Binder Chemistry for an Acidic, Two-Helix Site on an ACT Domain-Containing Protein

How do you hold a surface that is partly charged, partly greasy, and short of deep features? The target is an ACT domain-containing protein from Lactococcus, and the sequence shown may be only one of its domains. The site joins the end of one helix and the loop after it to a second loop and the start of another helix. Acidic side chains stand close to small residues, exposed backbone and a few greasy patches. A binder must answer the charge, satisfy the polar backbone and still find something to pack against.

The binder is a nanobody, a single antibody domain that makes contact mostly through three loops: CDR1, CDR2 and CDR3. Everything here, structures and binding changes alike, comes from a computer model judging predicted complexes, not from an experiment. Residues are numbered straight along each chain, not by an antibody scheme.

Target sequence: MAKVKTPLDELIIESGLRMKVVASRFGLSRSGFYKKRQSPKNLTADEMTKIANIINVDETVVFEAVLKTKVS
Starting nanobody: QVQLQESGGGLVQPGGSLRLSCAASGTIFSKNFVGWYRQAPGKERELVASITSRGRINYAESVEGRFTISRDNVKNTLYLQMNSLKPEDTAMYYCRDKRTGSWGQGTQVTVSS

The predicted pose of the binder on its target:
Amino acid sequence: MAKVKTPLDELIIESGLRMKVVASRFGLSRSGFYKKRQSPKNLTADEMTKIANIINVDETVVFEAVLKTKVS
Amino acid sequence: QVQLQESGGGLVQPGGSLRLSCAASGTIFSKNFVGWYRQAPGKERELVASITSRGRINYAESVEGRFTISRDNVKNTLYLQMNSLKPEDTAMYYCRDKRTGSWGQGTQVTVSS
Repeated sequence: MAKVKTPLDELIIESGLRMKVVASRFGLSRSGFYKKRQSPKNLTADEMTKIANIINVDETVVFEAVLKTKVS
Repeated sequence: QVQLQESGGGLVQPGGSLRLSCAASGTIFSKNFVGWYRQAPGKERELVASITSRGRINYAESVEGRFTISRDNVKNTLYLQMNSLKPEDTAMYYCRDKRTGSWGQGTQVTVSS
């Protein structure tokens, strides 16, 4: 059974933080943050680093997750 | 400087068991998001198992029920107990401290009939 749609979604869930908490700390609504996560083109390097700081991982961990996301 | 050193890999028959260890220095595993990854020839590196700083454990679907991740906070060591090994588990296994982004050099696990 699939529980997560993107590798970045999986990383955030794995970290143990609720998605709404991460979205709030990122500065977006839950739906706005969802749109940001749907494709690598939607996130800048600074935004990826911001996510890394929120979930307390090194920025390379987030970069790798985002790069694994297939463009659709 | 963070140093991660894996050990415990080897050659084993299908159905066998191995226990991997990852000793850490320059970081504290009990406080960090840590895990095991693997990379088979011709494939991308994939998450196998992880433990968050709060102790939440995650497993890849392909290993759930067969592998057990744990850590020893006194020894600052991460473990992966691998039971019921299958040929598809053959890979280089890497320890990672996700807080620092650091990788170990890897230990080879080969499951061969």

In the starting model, the binder's Lys98 and Arg96 (CDR3) form salt bridges with the target's Glu14 and Glu64. Phe33 (CDR1) packs on target Glu14, Ser15 and Val57, while Ser50 (CDR2) hydrogen-bonds to Glu14. Each trial below makes one swap in the template, the best design so far. Try guessing each answer before reading on.

1. Is T52N something I'd regret ordering, binding-wise? No, predicted binding improves, and the swap joins the template. Position 52 is in CDR2, where Thr52 packs on the target's Ser15. Asn52 keeps that packing and adds side-chain hydrogen bonds to the backbone of Glu14 and Ser15. Nearby, the binder's Ser50 now packs on Glu14 too. The likely reason is that a short amide suits exposed, polar backbone.

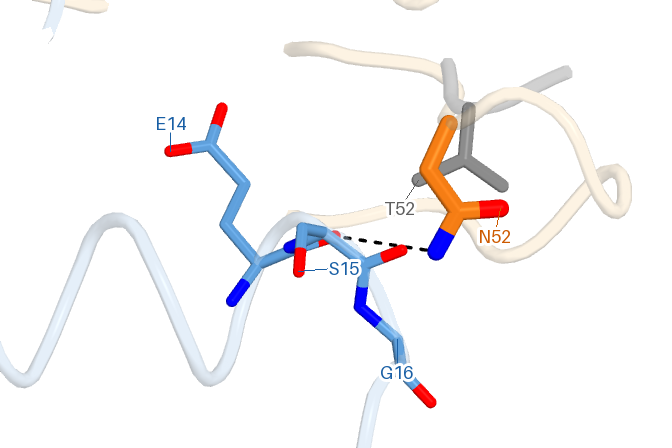
T52N in close-up, with the old side chain in gray, the new one in orange and target residues Glu14, Ser15 and Gly16 in blue. Throughout, dashed lines are the polar contacts of just the one model drawn; only those that persist from model to model count as bonds in the text.

2. Does R99F favour or disfavour binding to the target? It strongly disfavours binding in the model, so the template stays as it is. Arg99, in CDR3, packs on the target's Asn56, and its backbone hydrogen-bonds with the backbone of Asp58. With Phe99 the model finds no placement it trusts, so any new contacts are unknown. Perhaps a neutral aromatic ring suits this polar, acidic spot less well than a positive charge.

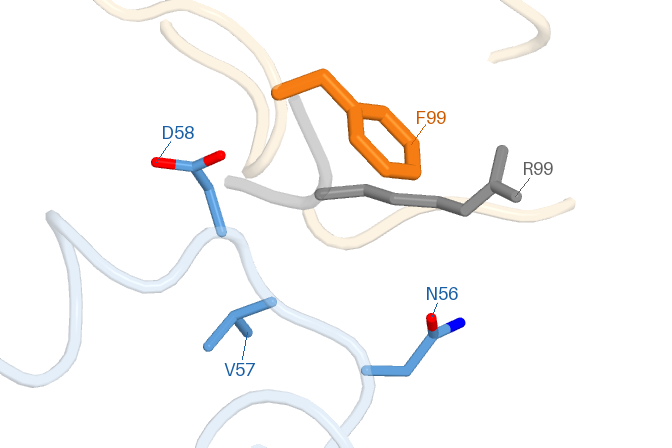
R99F, with the variant laid onto the earlier design's pose, beside target residues Asn56, Val57 and Asp58.

3. Would N58Y disrupt binding to the target? No, predicted binding looks about the same, and the template is kept. Asn58 lies in CDR2 and packs on the target's Glu14. Tyr58 packs there as well, while the binder's Ser50 loses its own packing on Glu14. The larger ring gains no new partner, which may be why its size brings no benefit.

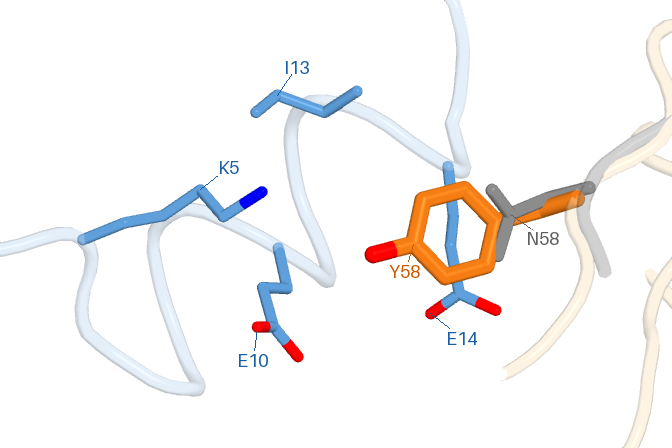
N58Y in close-up, with target residues Lys5, Glu10, Ile13 and Glu14.

4. Does the F33E variant show enhanced affinity over the template? No, its predicted affinity is greatly diminished, and the swap is dropped. Phe33, in CDR1, packs on the target's Leu11, Glu14, Ser15 and Val57. For Glu33 the model offers no dependable pose. A plausible cause is repulsion, since the swap puts a negative charge beside the target's own Glu14.

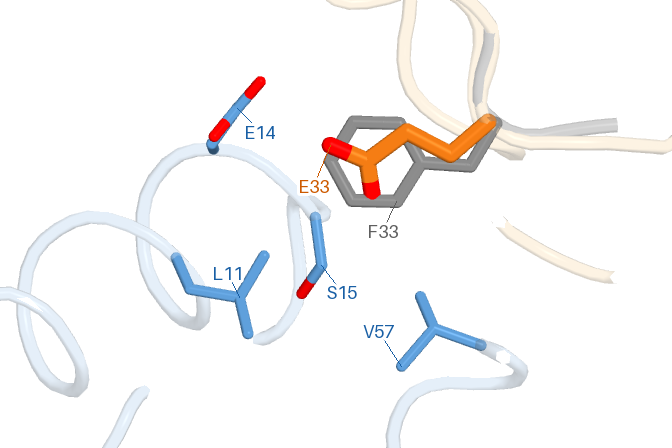
F33E, with the variant laid onto the earlier design's pose, beside target residues Leu11, Glu14, Ser15 and Val57.

5. Is T100L expected to be affinity-enhancing or affinity-reducing? It is expected to be strongly reducing, and the template is unchanged. Thr100 sits in CDR3 and makes only slight contact with the target's Asp58. The complex with Leu100 cannot be placed reliably. So little contact is at stake that the interface does not explain so large a predicted loss.

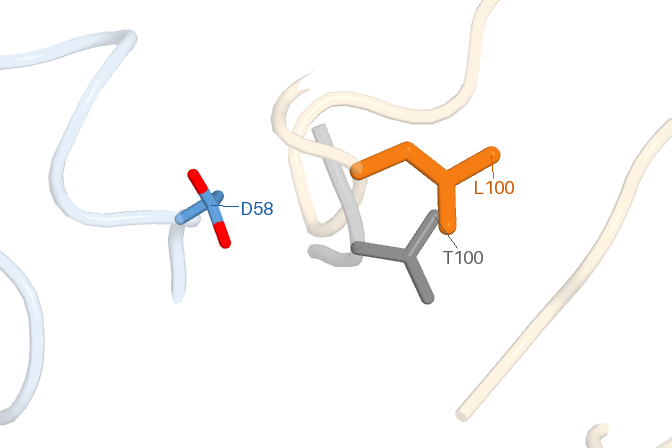
T100L in close-up, with target residue Asp58.

6. Is K98F something I'd regret ordering, binding-wise? Probably; predicted binding gets far worse, and Lys98 stays. This CDR3 residue forms a salt bridge with the target's Glu14 and packs on Val61, while its backbone hydrogen-bonds with that of Asp58. No trustworthy pose emerges for Phe98. Phe could in principle pack against a greasy neighbour, but it has no charge to pair with Glu14, which probably matters more.

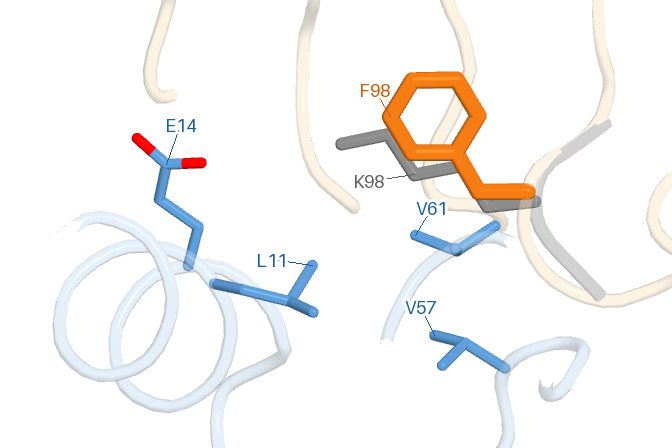
K98F in close-up, with target residues Leu11, Glu14, Val57 and Val61.

7. Does N52Q favour or disfavour binding to the target? It disfavours it heavily, by the model's estimate, and Asn52 remains in the template. Asn52 is the CDR2 residue that hydrogen-bonds to the backbone of target residues Glu14 and Ser15 and packs on Ser15. Gln52 carries the same amide, yet the model cannot settle on a pose. Gln is one carbon longer, so the extra length may be what fits badly.

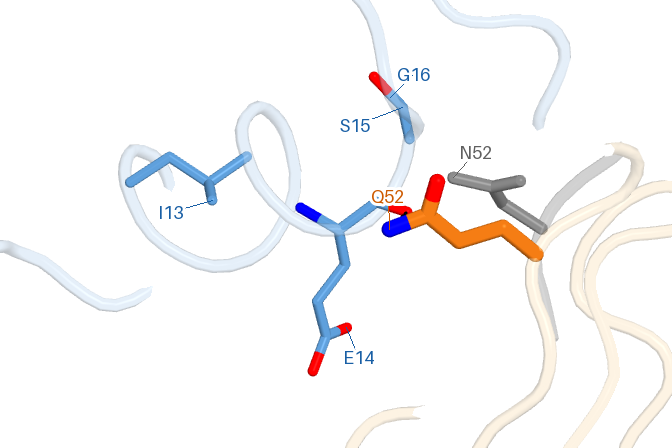
N52Q in close-up, with target residues Ile13, Glu14, Ser15 and Gly16.

8. Would S50N disrupt binding to the target? Yes, the model predicts severe disruption, and the template keeps Ser50. This small CDR2 residue both hydrogen-bonds to the target's Glu14 and packs on it. Where Asn50 would sit is unclear, as its pose is not reliable. Asn can also hydrogen-bond, so its greater bulk is the likelier problem.

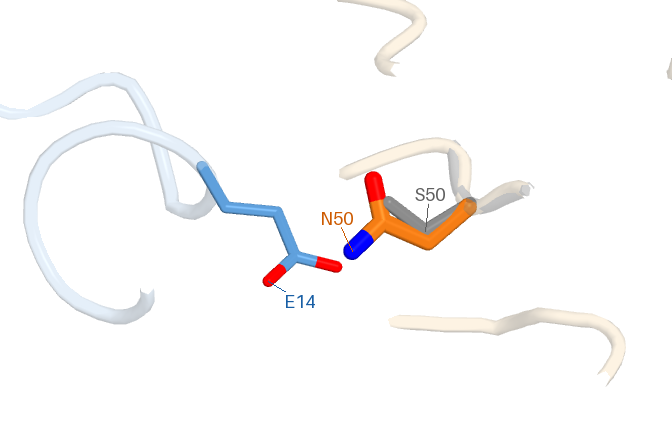
S50N, with the variant laid onto the earlier design's pose, beside target residue Glu14.

9. Does the R54M variant show enhanced affinity over the template? No, its predicted affinity is comparable, and the template carries on without it. Arg54 lies at the edge of the CDR2 contact, just grazing the target's Gly16 and Leu17. Met54 packs on Gly16 instead. Arg54 has no charged partner here, so losing its charge probably costs little.

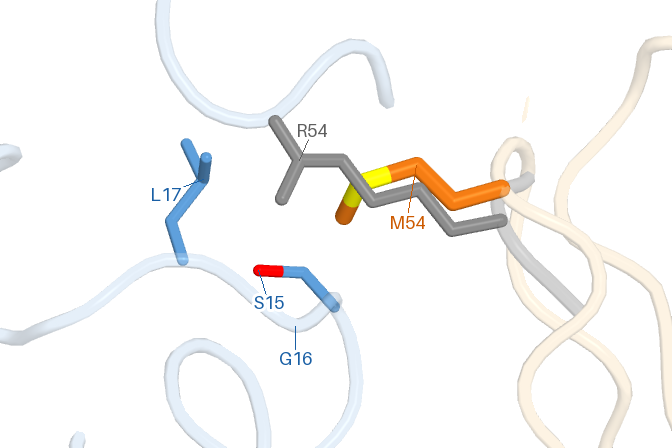
R54M in close-up, with target residues Ser15, Gly16 and Leu17.

10. Is F33N expected to be affinity-enhancing or affinity-reducing? It is expected to be reducing, though less drastically than F33E, and Phe33 stays. That CDR1 ring packs on the target's Leu11, Glu14, Ser15 and Val57. Asn33 gets no confident placement. A small polar amide is probably a poor substitute for a greasy side chain beside Leu11 and Val57.

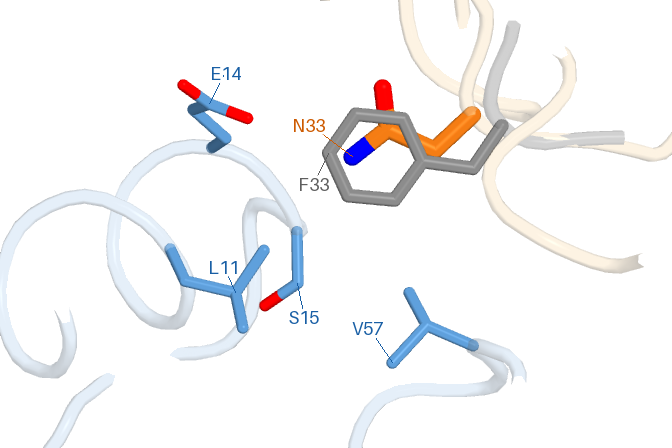
F33N in close-up, with target residues Leu11, Glu14, Ser15 and Val57.

11. Is T100D something I'd regret ordering, binding-wise? Probably; predicted binding falls sharply, and the template holds. Thr100, in CDR3, only grazes the target's Asp58, and the pose with Asp100 is unreliable. Two negative charges close together may repel, but uncharged Leu also fails here, so charge cannot be the whole story.

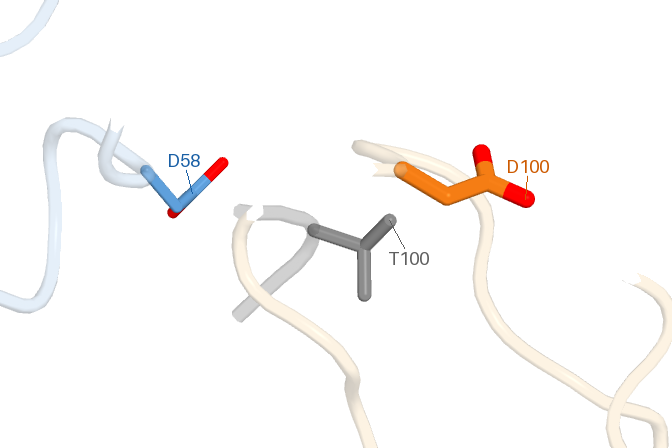
T100D in close-up, with target residue Asp58.

12. Does F33L favour or disfavour binding to the target? It favours it, with a large predicted gain, and Leu33 enters the template. Phe33 packs on the target's Leu11, Glu14, Ser15 and Val57, whereas Leu33 packs only on Glu14. Elsewhere in the binder, Arg56 gains a hydrogen bond to the backbone of Ile13. Asn52 loses its packing on Ser15 and its bond to the backbone of Glu14, but keeps the one to the backbone of Ser15. Leu may suit the spot by being greasy yet less bulky, but these contacts do not account for so large a gain.

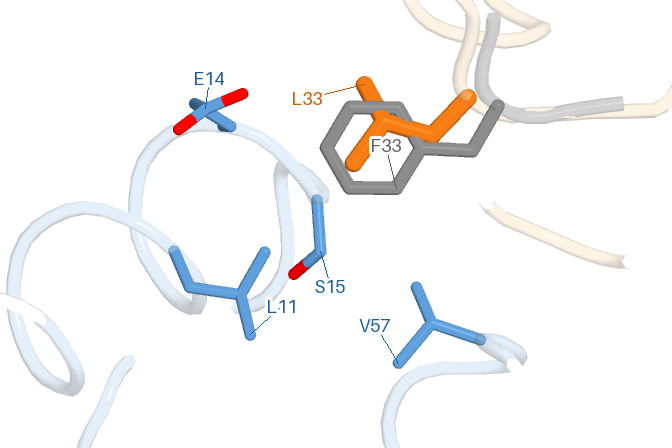
F33L in close-up, with target residues Leu11, Glu14, Ser15 and Val57.

13. Would K98R disrupt binding to the target? Yes, badly, according to the model, so Lys98 is retained. It still forms its salt bridge with the target's Glu14, packs on Val61 and shares a backbone hydrogen bond with Asp58. Arg98 keeps the positive charge, but its pose cannot be trusted. Charge alone seems not to be enough, and the bulkier end of Arg may fit poorly.

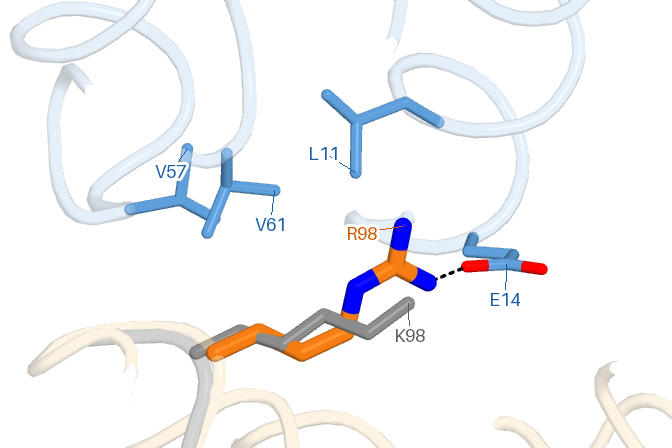
K98R in close-up, with target residues Leu11, Glu14, Val57 and Val61.

14. Does the R96Q variant show enhanced affinity over the template? No, its predicted affinity is much diminished, and Arg96 stays. From CDR3, Arg96 forms a salt bridge with the target's Glu64. Gln96 only grazes Val61. The binder's Lys98 gains packing on Leu11, but Ser50 loses its hydrogen bond to Glu14. Neutral Gln cannot replace the salt bridge, which probably accounts for much of the loss.

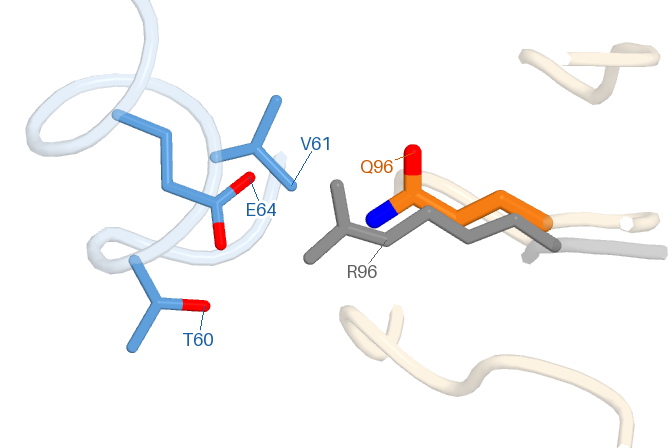
R96Q in close-up, with target residues Thr60, Val61 and Glu64.

15. Is N52Y expected to be affinity-enhancing or affinity-reducing? It is expected to be strongly reducing, and the template keeps Asn52. In CDR2, Asn52 hydrogen-bonds to the backbone of the target's Ser15. Tyr52 packs on Ser15 without that bond, while the binder's Arg56 gains packing on Gly16. The added packing apparently does not make up for the lost hydrogen bond.

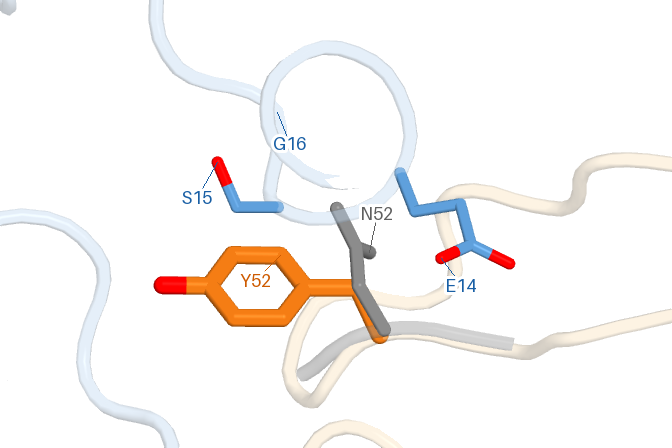
N52Y in close-up, with target residues Glu14, Ser15 and Gly16.

16. Is R96Y something I'd regret ordering, binding-wise? Probably; predicted binding becomes far worse, and the template is unchanged. Arg96 is the CDR3 partner of the target's Glu64, and no reliable pose is found for Tyr96. As with Gln, the likely trouble is that a neutral side chain cannot form the salt bridge.

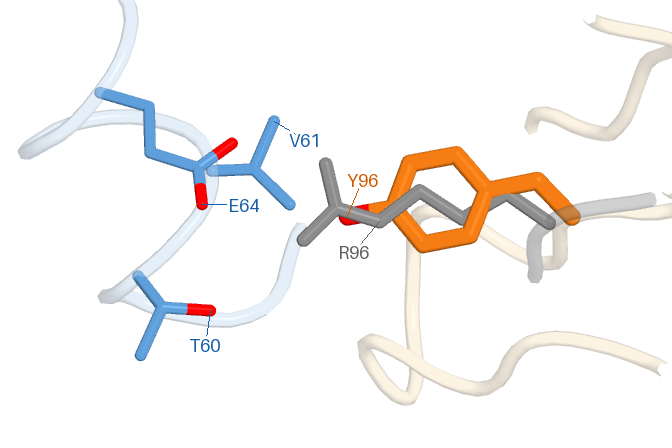
R96Y in close-up, with target residues Thr60, Val61 and Glu64.

The best design overall is therefore the starting nanobody with T52N and F33L. The model ranks it far above the start, with moderate confidence in its interface.

Final nanobody: QVQLQESGGGLVQPGGSLRLSCAASGTIFSKNLVGWYRQAPGKERELVASINSRGRINYAESVEGRFTISRDNVKNTLYLQMNSLKPEDTAMYYCRDKRTGSWGQGTQVTVSS

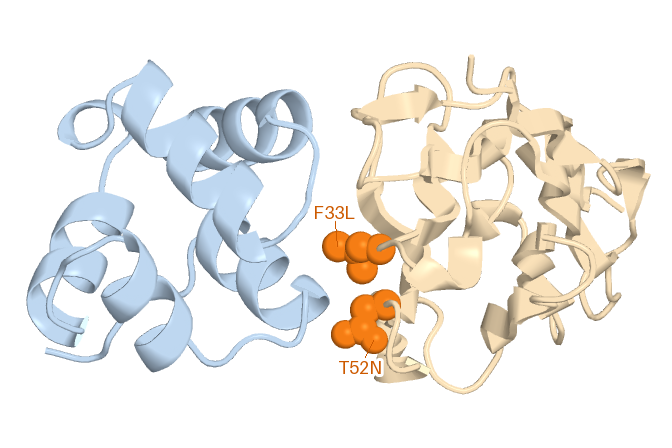
The whole final complex, with the target in pale blue, the binder in pale orange and the side chains that differ from the start as orange spheres.

What does this target want from a binder? The predictions favor positive charge in CDR3, set opposite the acidic residues. Position 96 wants Arg to pair with the target's Glu64, as both neutral replacements fare far worse. Position 98 wants Lys in particular, facing Glu14, since neither Phe nor Arg will do. Arg also looks best at 99, near Asn56 and Asp58, though only Phe is tried against it.

CDR2 wants small, polar side chains: Ser at 50, next to Glu14, and Asn at 52, bonded to the backbone of Ser15. Longer Gln and bulky Tyr both fail at 52. Position 33 in CDR1 wants a greasy side chain, with Leu well ahead of Phe, for reasons the contacts leave open. Asn is worse there, and Glu, facing Glu14, is worse still.

Positions 54 and 58 appear tolerant, although their swaps are tried only while Phe33 is still in place. Thr100 is best left alone, even though its slight contact does not explain why. Above all, the predictions advise against removing a paired positive charge, placing a negative one near the target's acids, or trading a snug polar contact for bulk.